The target is a DUF488 domain-containing protein from Bdellovibrionota, or possibly one domain of it.

Target sequence: MLRQGSVSDLITDRVNREKGYVVITMRRYPRFVRRELRDEYLSTMSPDSKLHESWLSAKRRHHDHNGAFSRVHYENRFTVSPEGWADLERLCRLAKRKTVYLVCQCRVGDRCHREMLLMLAREIFNTPAEEPKNDYPDFKKRIPGFRRSISRQLPRSA

Starting binder sequence: NSKEEILKELLYEYPQDAFDWMEENGLIPYEEDEDEEVDEEEAEREFMRFFRQFLKEKGLDKLLQ

Backbone model:
């Protein structure tokens, strides 16, 4: 099953590292997160640098995480690279036999690409995933388009 | 309780608030590339220095007296 977590949960031992598979899914890796705390680091499922910097800039200016998410039209701009789709599919296969934690710096409960990845796991790969805590109506409308485009990008023998 | 034990309890209580504060103040050091070698002990010392600054900002540093 795919689940979400935060870096803060990870460094305070609130993520089940002994039974779970821990994936840091962030554009850049924070230096104070020891490599032994996670199984993988993947930037391929993270927002591109332009979207990430736009969102960070808006967040810092307005001191409003979810408001900044809306201001930069994150739901309409977030996408996954061909490499990111392959990584997500592989993690979804793993998630059928053990817990996989998608971990980023955002607070669990705030709007985040991590929750949109949970939606993609459920809707495209039919994988059990934790229910997102937020609603993503604009992103949900884009999922059929992702499904069509994925059939052209992923290996068929998988 | 030793000051070290109290500090660990405060980190356990406020880990996300501390990260959010650090991020807004540009205090989270990120790796330059995937192959960067990191002195993890220095990184942890730097983190704890910023965490103490966060506690002072929130008026929680008096618990460490």
């Amino acid at each position: 099953m795919l689940r979400q977590g935060s870096v803060s949960d990870l460094i305070t031992d609130r993520v089940n590292r002994e039974k779970g598979y821990v994936v840091i899914t962030m554009r850049r890796y924070p230096r104070f997160v020891r490599r032994e705390l996670r199984d993988e680091y993947l930037s391929t499922m993270s927002p591109d640098s332009k979207l990430h910097e736009s969102w960070l800039s808006a967040k810092r200016r307005h001191h409003d995480h979810n408001g900044a998410f809306s201001r930069v039209h994150y739901e309409n701009r977030f996408t996954v690279s061909p490499e990111g789709w392959a990584d997500l599919e592989r993690l979804c296969r793993l998630a059928k036999r053990k817990t996989v934690y998608l971990v980023c710096q955002c607070r669990v409960g705030d709007r985040c690409h991590r929750e949109m990845l949970l939606m993609l796991a459920r809707e495209i790969f039919n994988t059990p995933a934790e229910e997102p805590k937020n609603d993503y109506p604009d992103f949900k409308k884009r999922i059929p388009g992702f499904r069509r485009s994925i059939s052209r990008q992923l290996p068929r023998s998988a | 309780n030793s000051k070290e034990e109290i500090l660990k309890e405060l980190l356990y209580e406020y880990p996300q608030d501390a990260f959010d504060w650090m991020e807004e103040n540009g205090l989270i050091p990120y790796e330059e590339d995937e192959d960067e070698e990191v002195d993890e002990e220095e990184a942890e010392r730097e983190f704890m220095r910023f965490f103490r600054q966060f506690l002072k900002e929130k008026g929680l540093d008096k618990l460490l007296q």

All structures and outcomes here are model predictions, and none has been checked by experiment.

Step 1 mutates the binder from E to P at position 34 and from E to D at position 40. Computed binding goes up. In a binder loop, E34 only grazes the target, whereas P34 rests against target Y41. In helix 3, D40 keeps the contact with target R34 and adds a salt bridge to it, though it gives up a hydrogen bond to the backbone of target R35 and sits near the like charge of target E36. A stiffer loop and a better placed carboxylate could both help, but their effects cannot be separated. This design becomes the template, the best so far, on which further mutations are made.

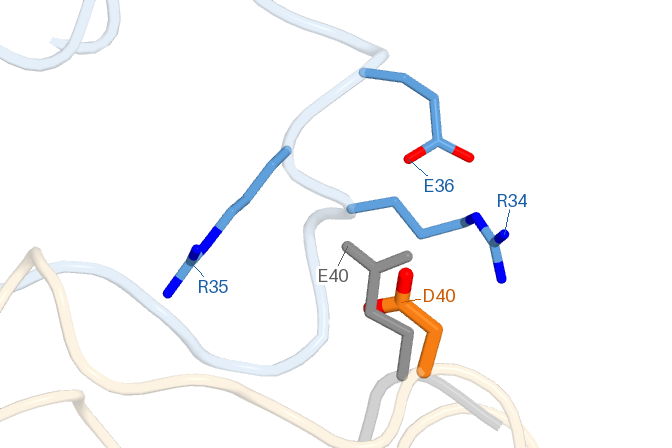
E to D at position 40 with target R34, R35 and E36; in the close-ups, the old side chain is gray, the new one orange and target residues blue. Each close-up shows one of several predicted models, with close polar atoms joined by dashes; only those that persist from model to model count as bonds in the text.

Step 2 changes E to D at position 24 and P to A at position 29. Computed binding holds level. D24 trades a hydrogen bond with target H63 for a salt bridge with target K59. A29 loses the proline's contacts with target R31 and F32 but keeps the backbone hydrogen bond to R31, which may be what matters at this loop position. The template stays.

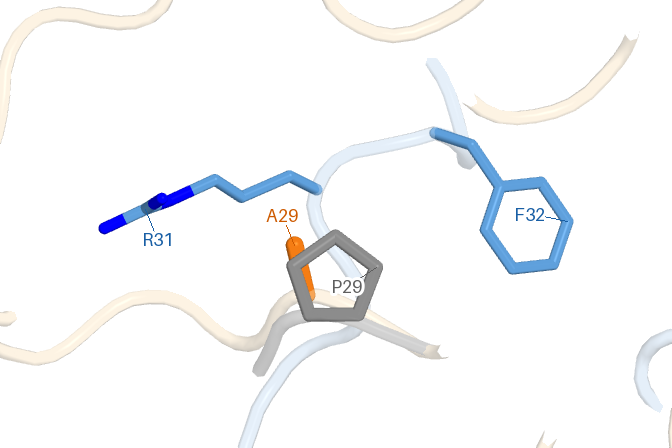
P to A at position 29, with target R31 and F32.

Step 3, Q to Y at position 16 and V to Y at position 38, gives a predicted loss. From helix 2, Q16 hydrogen bonds to target S6, S8 and the backbone of Q105. Y16 lies against the same area and bonds to target D9, but loses the original hydrogen bonds. In the loop, Y38 adds contact with target R35. A slim amide that both donates and accepts hydrogen bonds probably suits the polar site at position 16 better than a ring, although Y38 may share the blame. Neither mutation is kept.

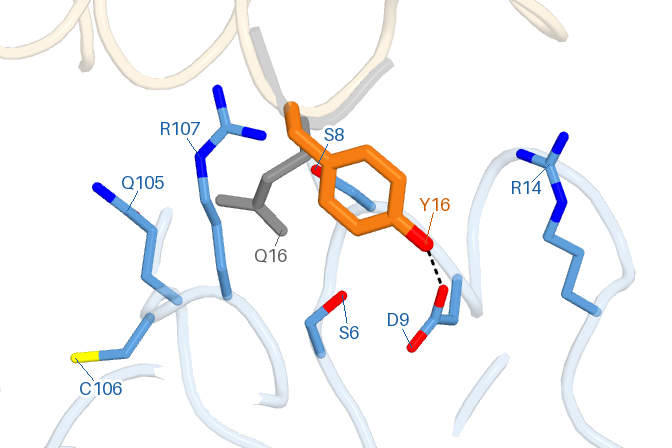
Q to Y at position 16, with target S6, S8, D9, Q105 and R107.

Step 4 brings Y to H at position 12 and P to N at position 29. The design is about as likely to bind as the template, by the model. H12, in helix 1, no longer leans on target R14 but still touches T12 and bonds to R14 through its backbone. N29 likewise loses side-chain packing while keeping its backbone bond to target R31. Both positions seem to work mainly through the main chain. The template is unchanged.

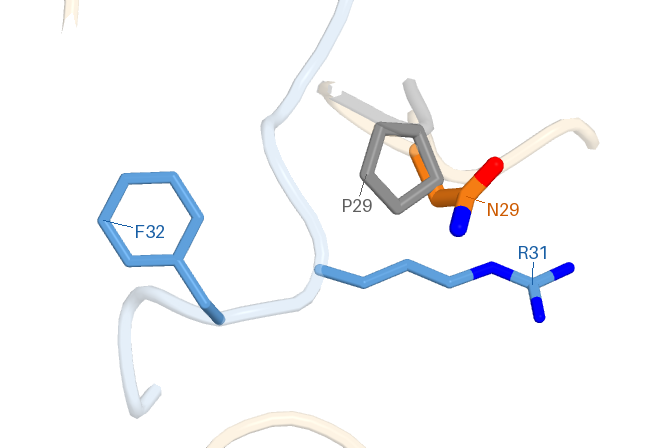
P to N at position 29, beside target R31 and F32.

Step 5 changes F to I at both position 19 and position 50, and the pair is computed to be favorable. F19 sits against target V7, S8, I11 and Q105; I19 keeps all but I11 and reaches F32. In helix 3, F50 touches target F32, while I50 makes no lasting target contact. Elsewhere, binder E31 and E36 recover salt bridges to target R35 and R31 that were lost in step 1. Smaller hydrophobic side chains may let the binder settle better around F32, though neither mutation is tested alone. This is the new template.

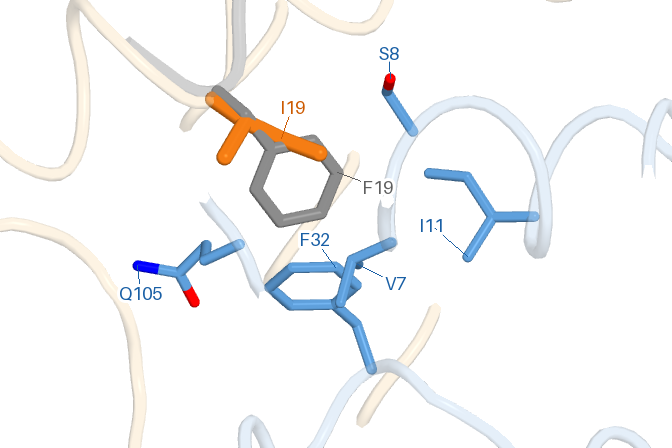
F to I at position 19, with target V7, S8, I11, F32 and Q105.

Step 6 makes L to D at position 11 and Y to F at position 12. Computed binding goes down sharply. The model cannot place this binder with confidence, so there are no new contacts to interpret. Since H is tolerated at position 12 and F removes only a hydroxyl, suspicion falls on D11. L11 hardly reaches target T12, but it may support the binder's own fold, which a charge in helix 1 could disrupt. Both mutations are dropped.

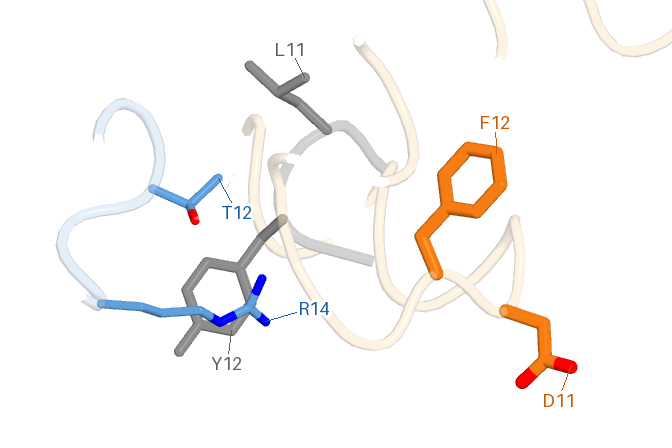
L to D at position 11 and Y to F at position 12, laid onto the template's pose, with target T12 and R14.

Step 7, D to V at position 40 and F to V at position 47, produces a large predicted loss. V40 still touches target R34 but cannot form the salt bridge. F47 spans target I11 and F32, while the shorter V47 reaches only F32. Helix 3 thus loses both a charge pair and hydrophobic coverage, and binder A43 also loses contact with target R31. Either mutation could account for much of the drop, and the template stands.

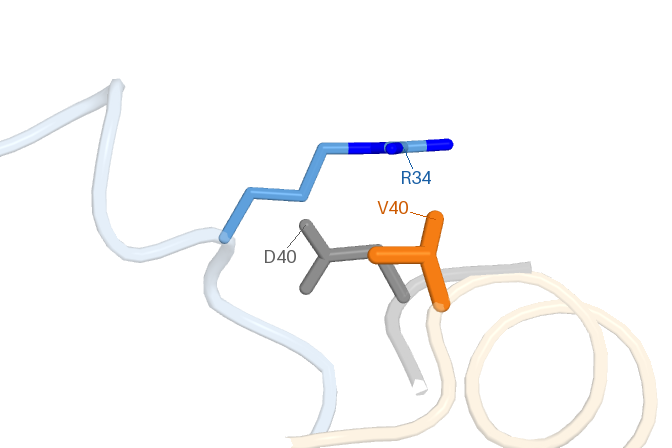
D to V at position 40, with target R34.

Step 8 changes Y to N at position 12 and P to D at position 29, with no clear predicted effect. N12 retains only the backbone bond to target R14. D29 keeps its backbone bond to target R31 and adds a salt bridge there, but leaves F32. The new charge pair brings no evident benefit, perhaps because exposed charges are already well solvated by water. The template stays.

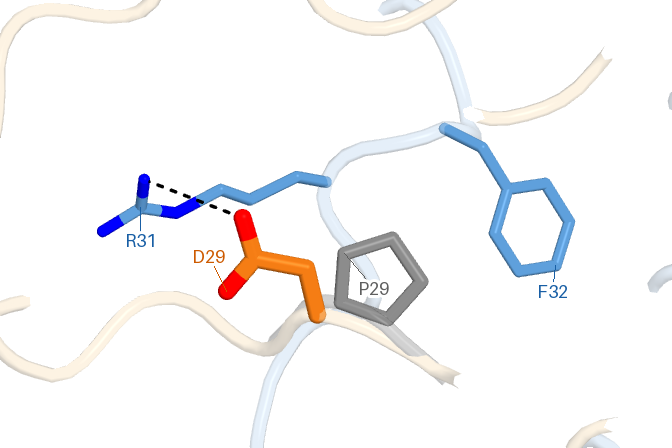
P to D at position 29, with target R31 and F32.

Step 9 introduces I to T at position 28 and Y to D at position 30. This design is less likely to bind, by the model. I28 lies against target F32 and Q105, which T28 merely brushes. Y30 covers target R28, Y29, P30 and Q105 and hydrogen bonds to Q105; D30 engages only R28, through contacts that include a salt bridge. A charge pair appears to be a poor substitute for the broad packing of these loop residues. The mutations are discarded.

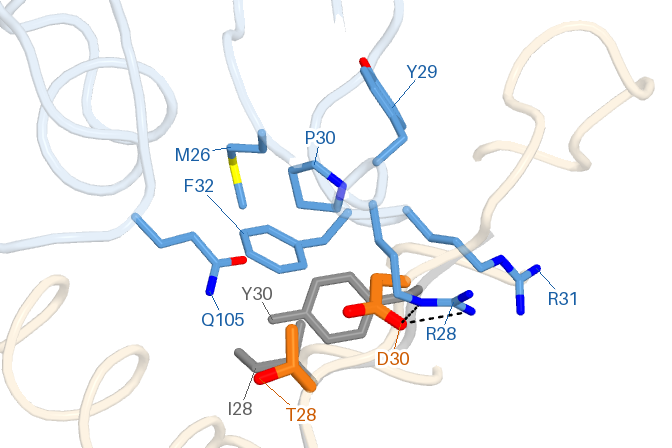
Y to D at position 30 and I to T at position 28, with target R28, Y29, P30, F32 and Q105.

Step 10 pairs Y to N at position 12 with E to D at position 23. Computed binding barely moves. N12 again keeps the backbone bond to target R14. In helix 2, the shorter D23 loses contact with target L56 but preserves the salt bridges to K59 and R60, whose flexible side chains can presumably adjust. The template is retained.

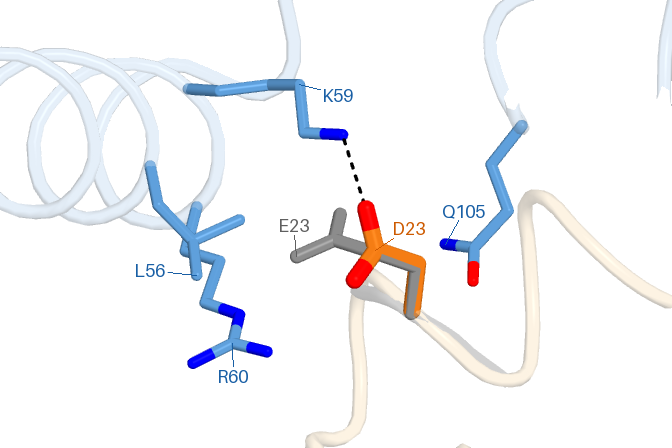
E to D at position 23, with target L56, K59 and R60.

Step 11 changes K to R at position 3 and E to V at position 31, and is computed to be neutral. Neither K3 nor R3 has a stable contact with the target. V31 loses the salt bridge to target R35 but keeps the backbone hydrogen bond to Y29 and the packing against Y29 and R31. The charge at this loop position therefore looks dispensable. Neither mutation is carried forward.

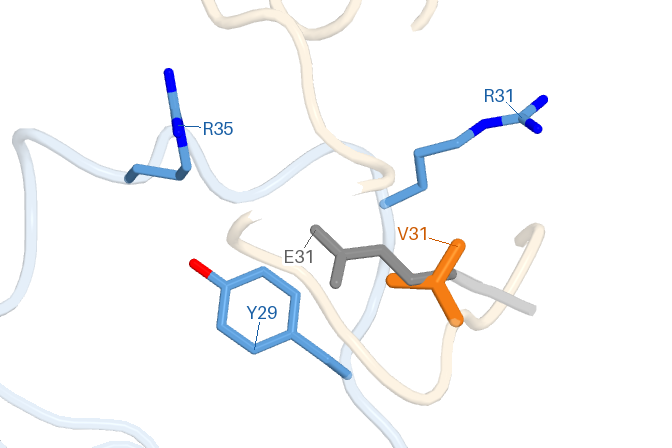
E to V at position 31, with target Y29, R31 and R35.

Step 12 combines E to D at position 23 with K to I at position 62. There is no predicted gain or loss. D23 behaves as before, holding target K59 and R60 while releasing L56. Position 62, in helix 4, stays clear of the target with either residue. The template remains.

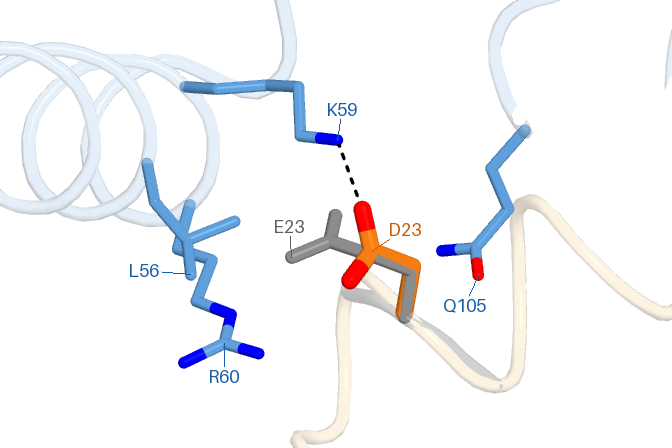
E to D at position 23, shown with target L56, K59, R60 and Q105.

Step 13, Y to N at position 12 and V to L at position 38, leaves computed binding about where it was. N12 keeps its usual backbone bond. V38 only skims target R31 and R35, whereas L38 lies against both and bonds to R35 through its backbone. Meanwhile binder I28 and Y30 lose packing against target Q105, so the loop may simply be exchanging contacts. The template stays.

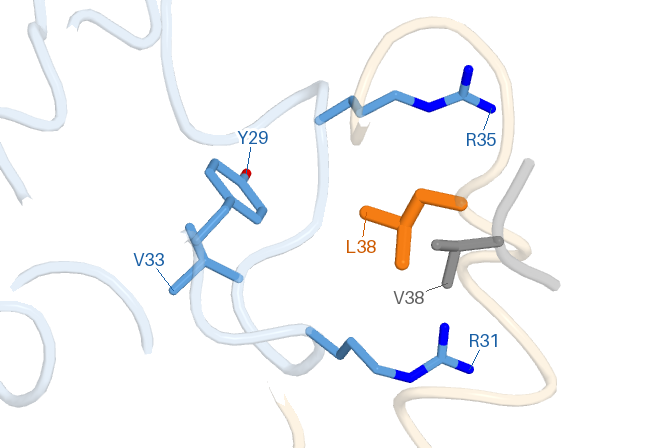
V to L at position 38, with target R31 and R35.

Step 14 makes E to L at position 24 and I to F at position 28. By the model, the design is no more or less likely to bind. L24 gives up the hydrogen bond to target H63 and rests along K59 and R60. F28 keeps target F32 and Q105 and extends to M26 and P30, but binder I19 loses F32 and binder Y30 loses P30. The larger ring seems to fit at some cost to its neighbors. The template is unchanged.

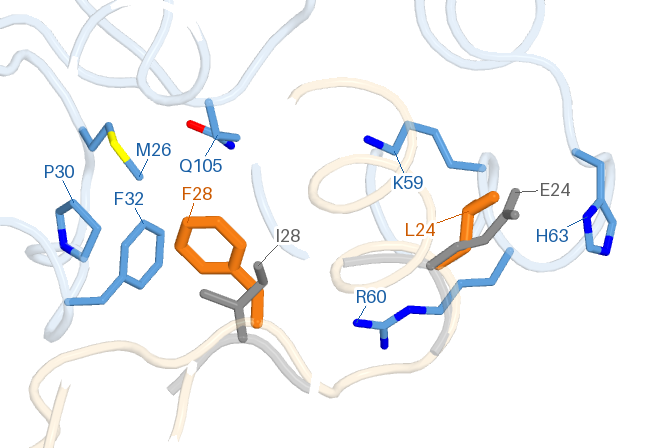
I to F at position 28 and E to L at position 24, with target M26, P30, F32, K59, R60 and H63.

Step 15 changes Y to N at position 12 and E to N at position 24. The predicted effect is neutral. N12 still bonds to target R14, and N24 swaps target H63 for hydrogen bonds with K59 and R60. With D, L and N all accepted, position 24 appears to need neither a charge nor the H63 contact. The template stands.

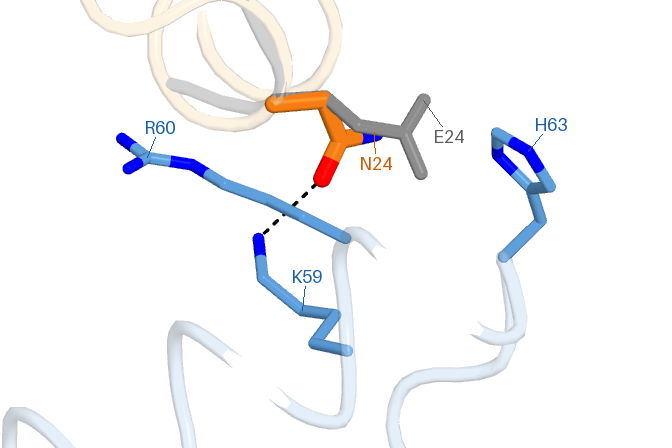
E to N at position 24, with target K59, R60 and H63.

Step 16 brings I to L at position 19 and E to G at position 44. Computed binding is essentially unchanged. L19 loses target Q105 but still covers V7, S8 and F32, so either aliphatic side chain seems to serve. G44 removes a salt bridge from helix 3 to target R34, perhaps tolerated because binder D40 still pairs with that arginine. Neither mutation is kept.

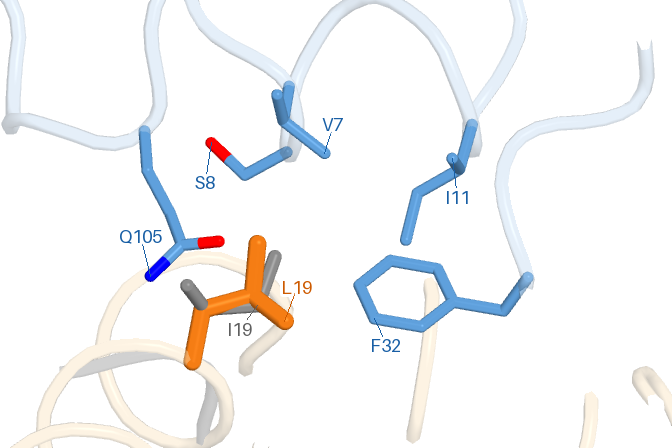
I to L at position 19, with target V7, S8, F32 and Q105.

Step 17 shortens E to D at both position 23 and position 24, and is computed to make little difference. D23 loses target L56 and the salt bridge to R60, and D24 loses target H63. Both now pair with target K59 and bond to R60 through their backbones, suggesting that this basic patch accepts several arrangements. The template stays.

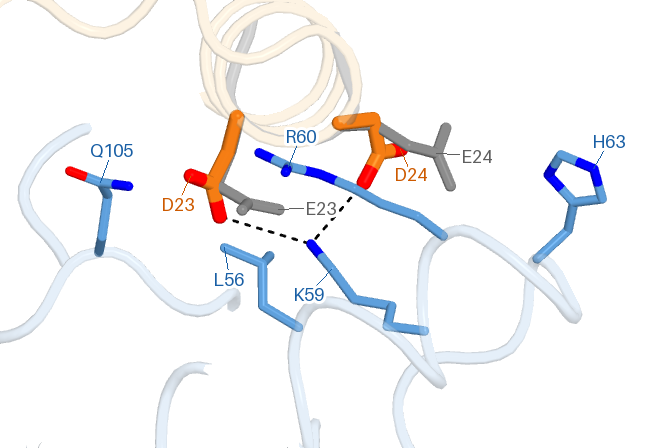
E to D at positions 23 and 24, with target L56, K59, R60 and H63.

Step 18 changes P to T at position 15 and Y to E at position 30. The combination is computed to be unfavorable. In helix 2, T15 keeps the proline's contacts with target S8 and T12 and adds I11. E30 touches only target R28, abandoning Y29, P30 and Q105. As in step 9, an acid in place of Y30 accompanies a predicted loss, which points to the tyrosine, although a second mutation is present each time. Both are dropped.

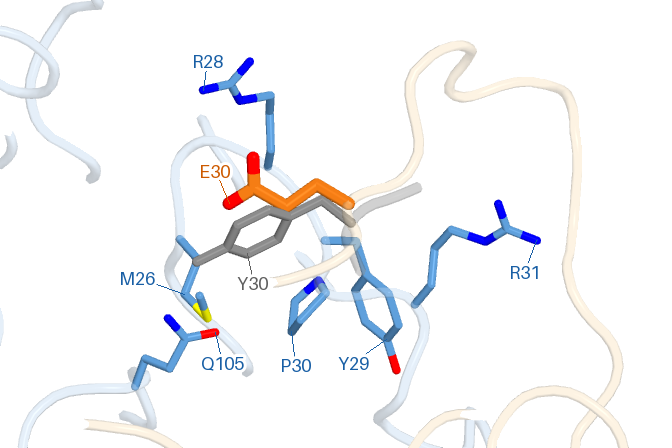
Y to E at position 30, with target R28, Y29, P30 and Q105.

Step 19 reverses charges, with E to K at position 23 and E to R at position 31. Computed binding holds about steady. K23 loses the salt bridges to target K59 and R60 but lies against W55 and L56 and keeps the backbone bond to R60. Binder R31 sits near the like charge of target R35, yet keeps its backbone bond to Y29 and adds a hydrogen bond to the backbone of target V33. Backbone bonds and packing seem to matter more than charge at both positions. The template is retained.

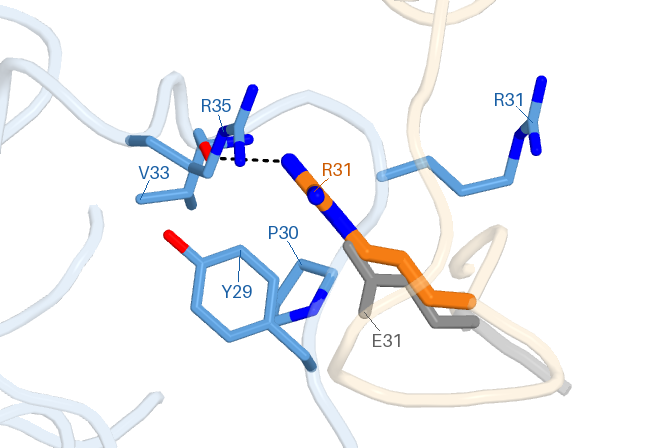
E to R at position 31, with target Y29, R31, V33 and R35.

The best design overall is the template from step 5, carrying I19, P34, D40 and I50. It is more likely to bind than the starting design, by the model, and its interface is predicted with confidence.

Final binder sequence: NSKEEILKELLYEYPQDAIDWMEENGLIPYEEDPDEEVDDEEAEREFMRIFRQFLKEKGLDKLLQ

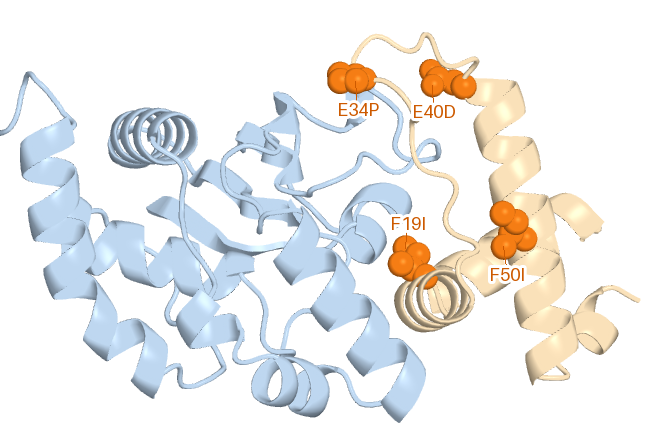
The final complex, with the target pale blue, the binder pale orange and side chains that differ from the start as orange spheres.

For this target, the predictions favor hydrophobic coverage around its F32: I or L at binder position 19, I or F at 28, and F at 47 reaching to target I11. They favor Y at 30 across target R28, Y29, P30 and Q105, Q at 16 for hydrogen bonds near target S8 and Q105, and D at 40 against target R34. Binder D17 and D20 pair with target R107 but are never varied. Positions 12, 23, 29 and 31 accept varied side chains while their backbone hydrogen bonds persist, and position 24 is also permissive.

The predictions disfavor a charge at position 11, a bulky ring at 16, an acid at 30, a small polar residue at 28, and valines at 40 and 47, though each is tried only alongside another mutation. Despite the target's many arginines, they favor keeping broad packing and backbone hydrogen bonds over adding salt bridges at their expense.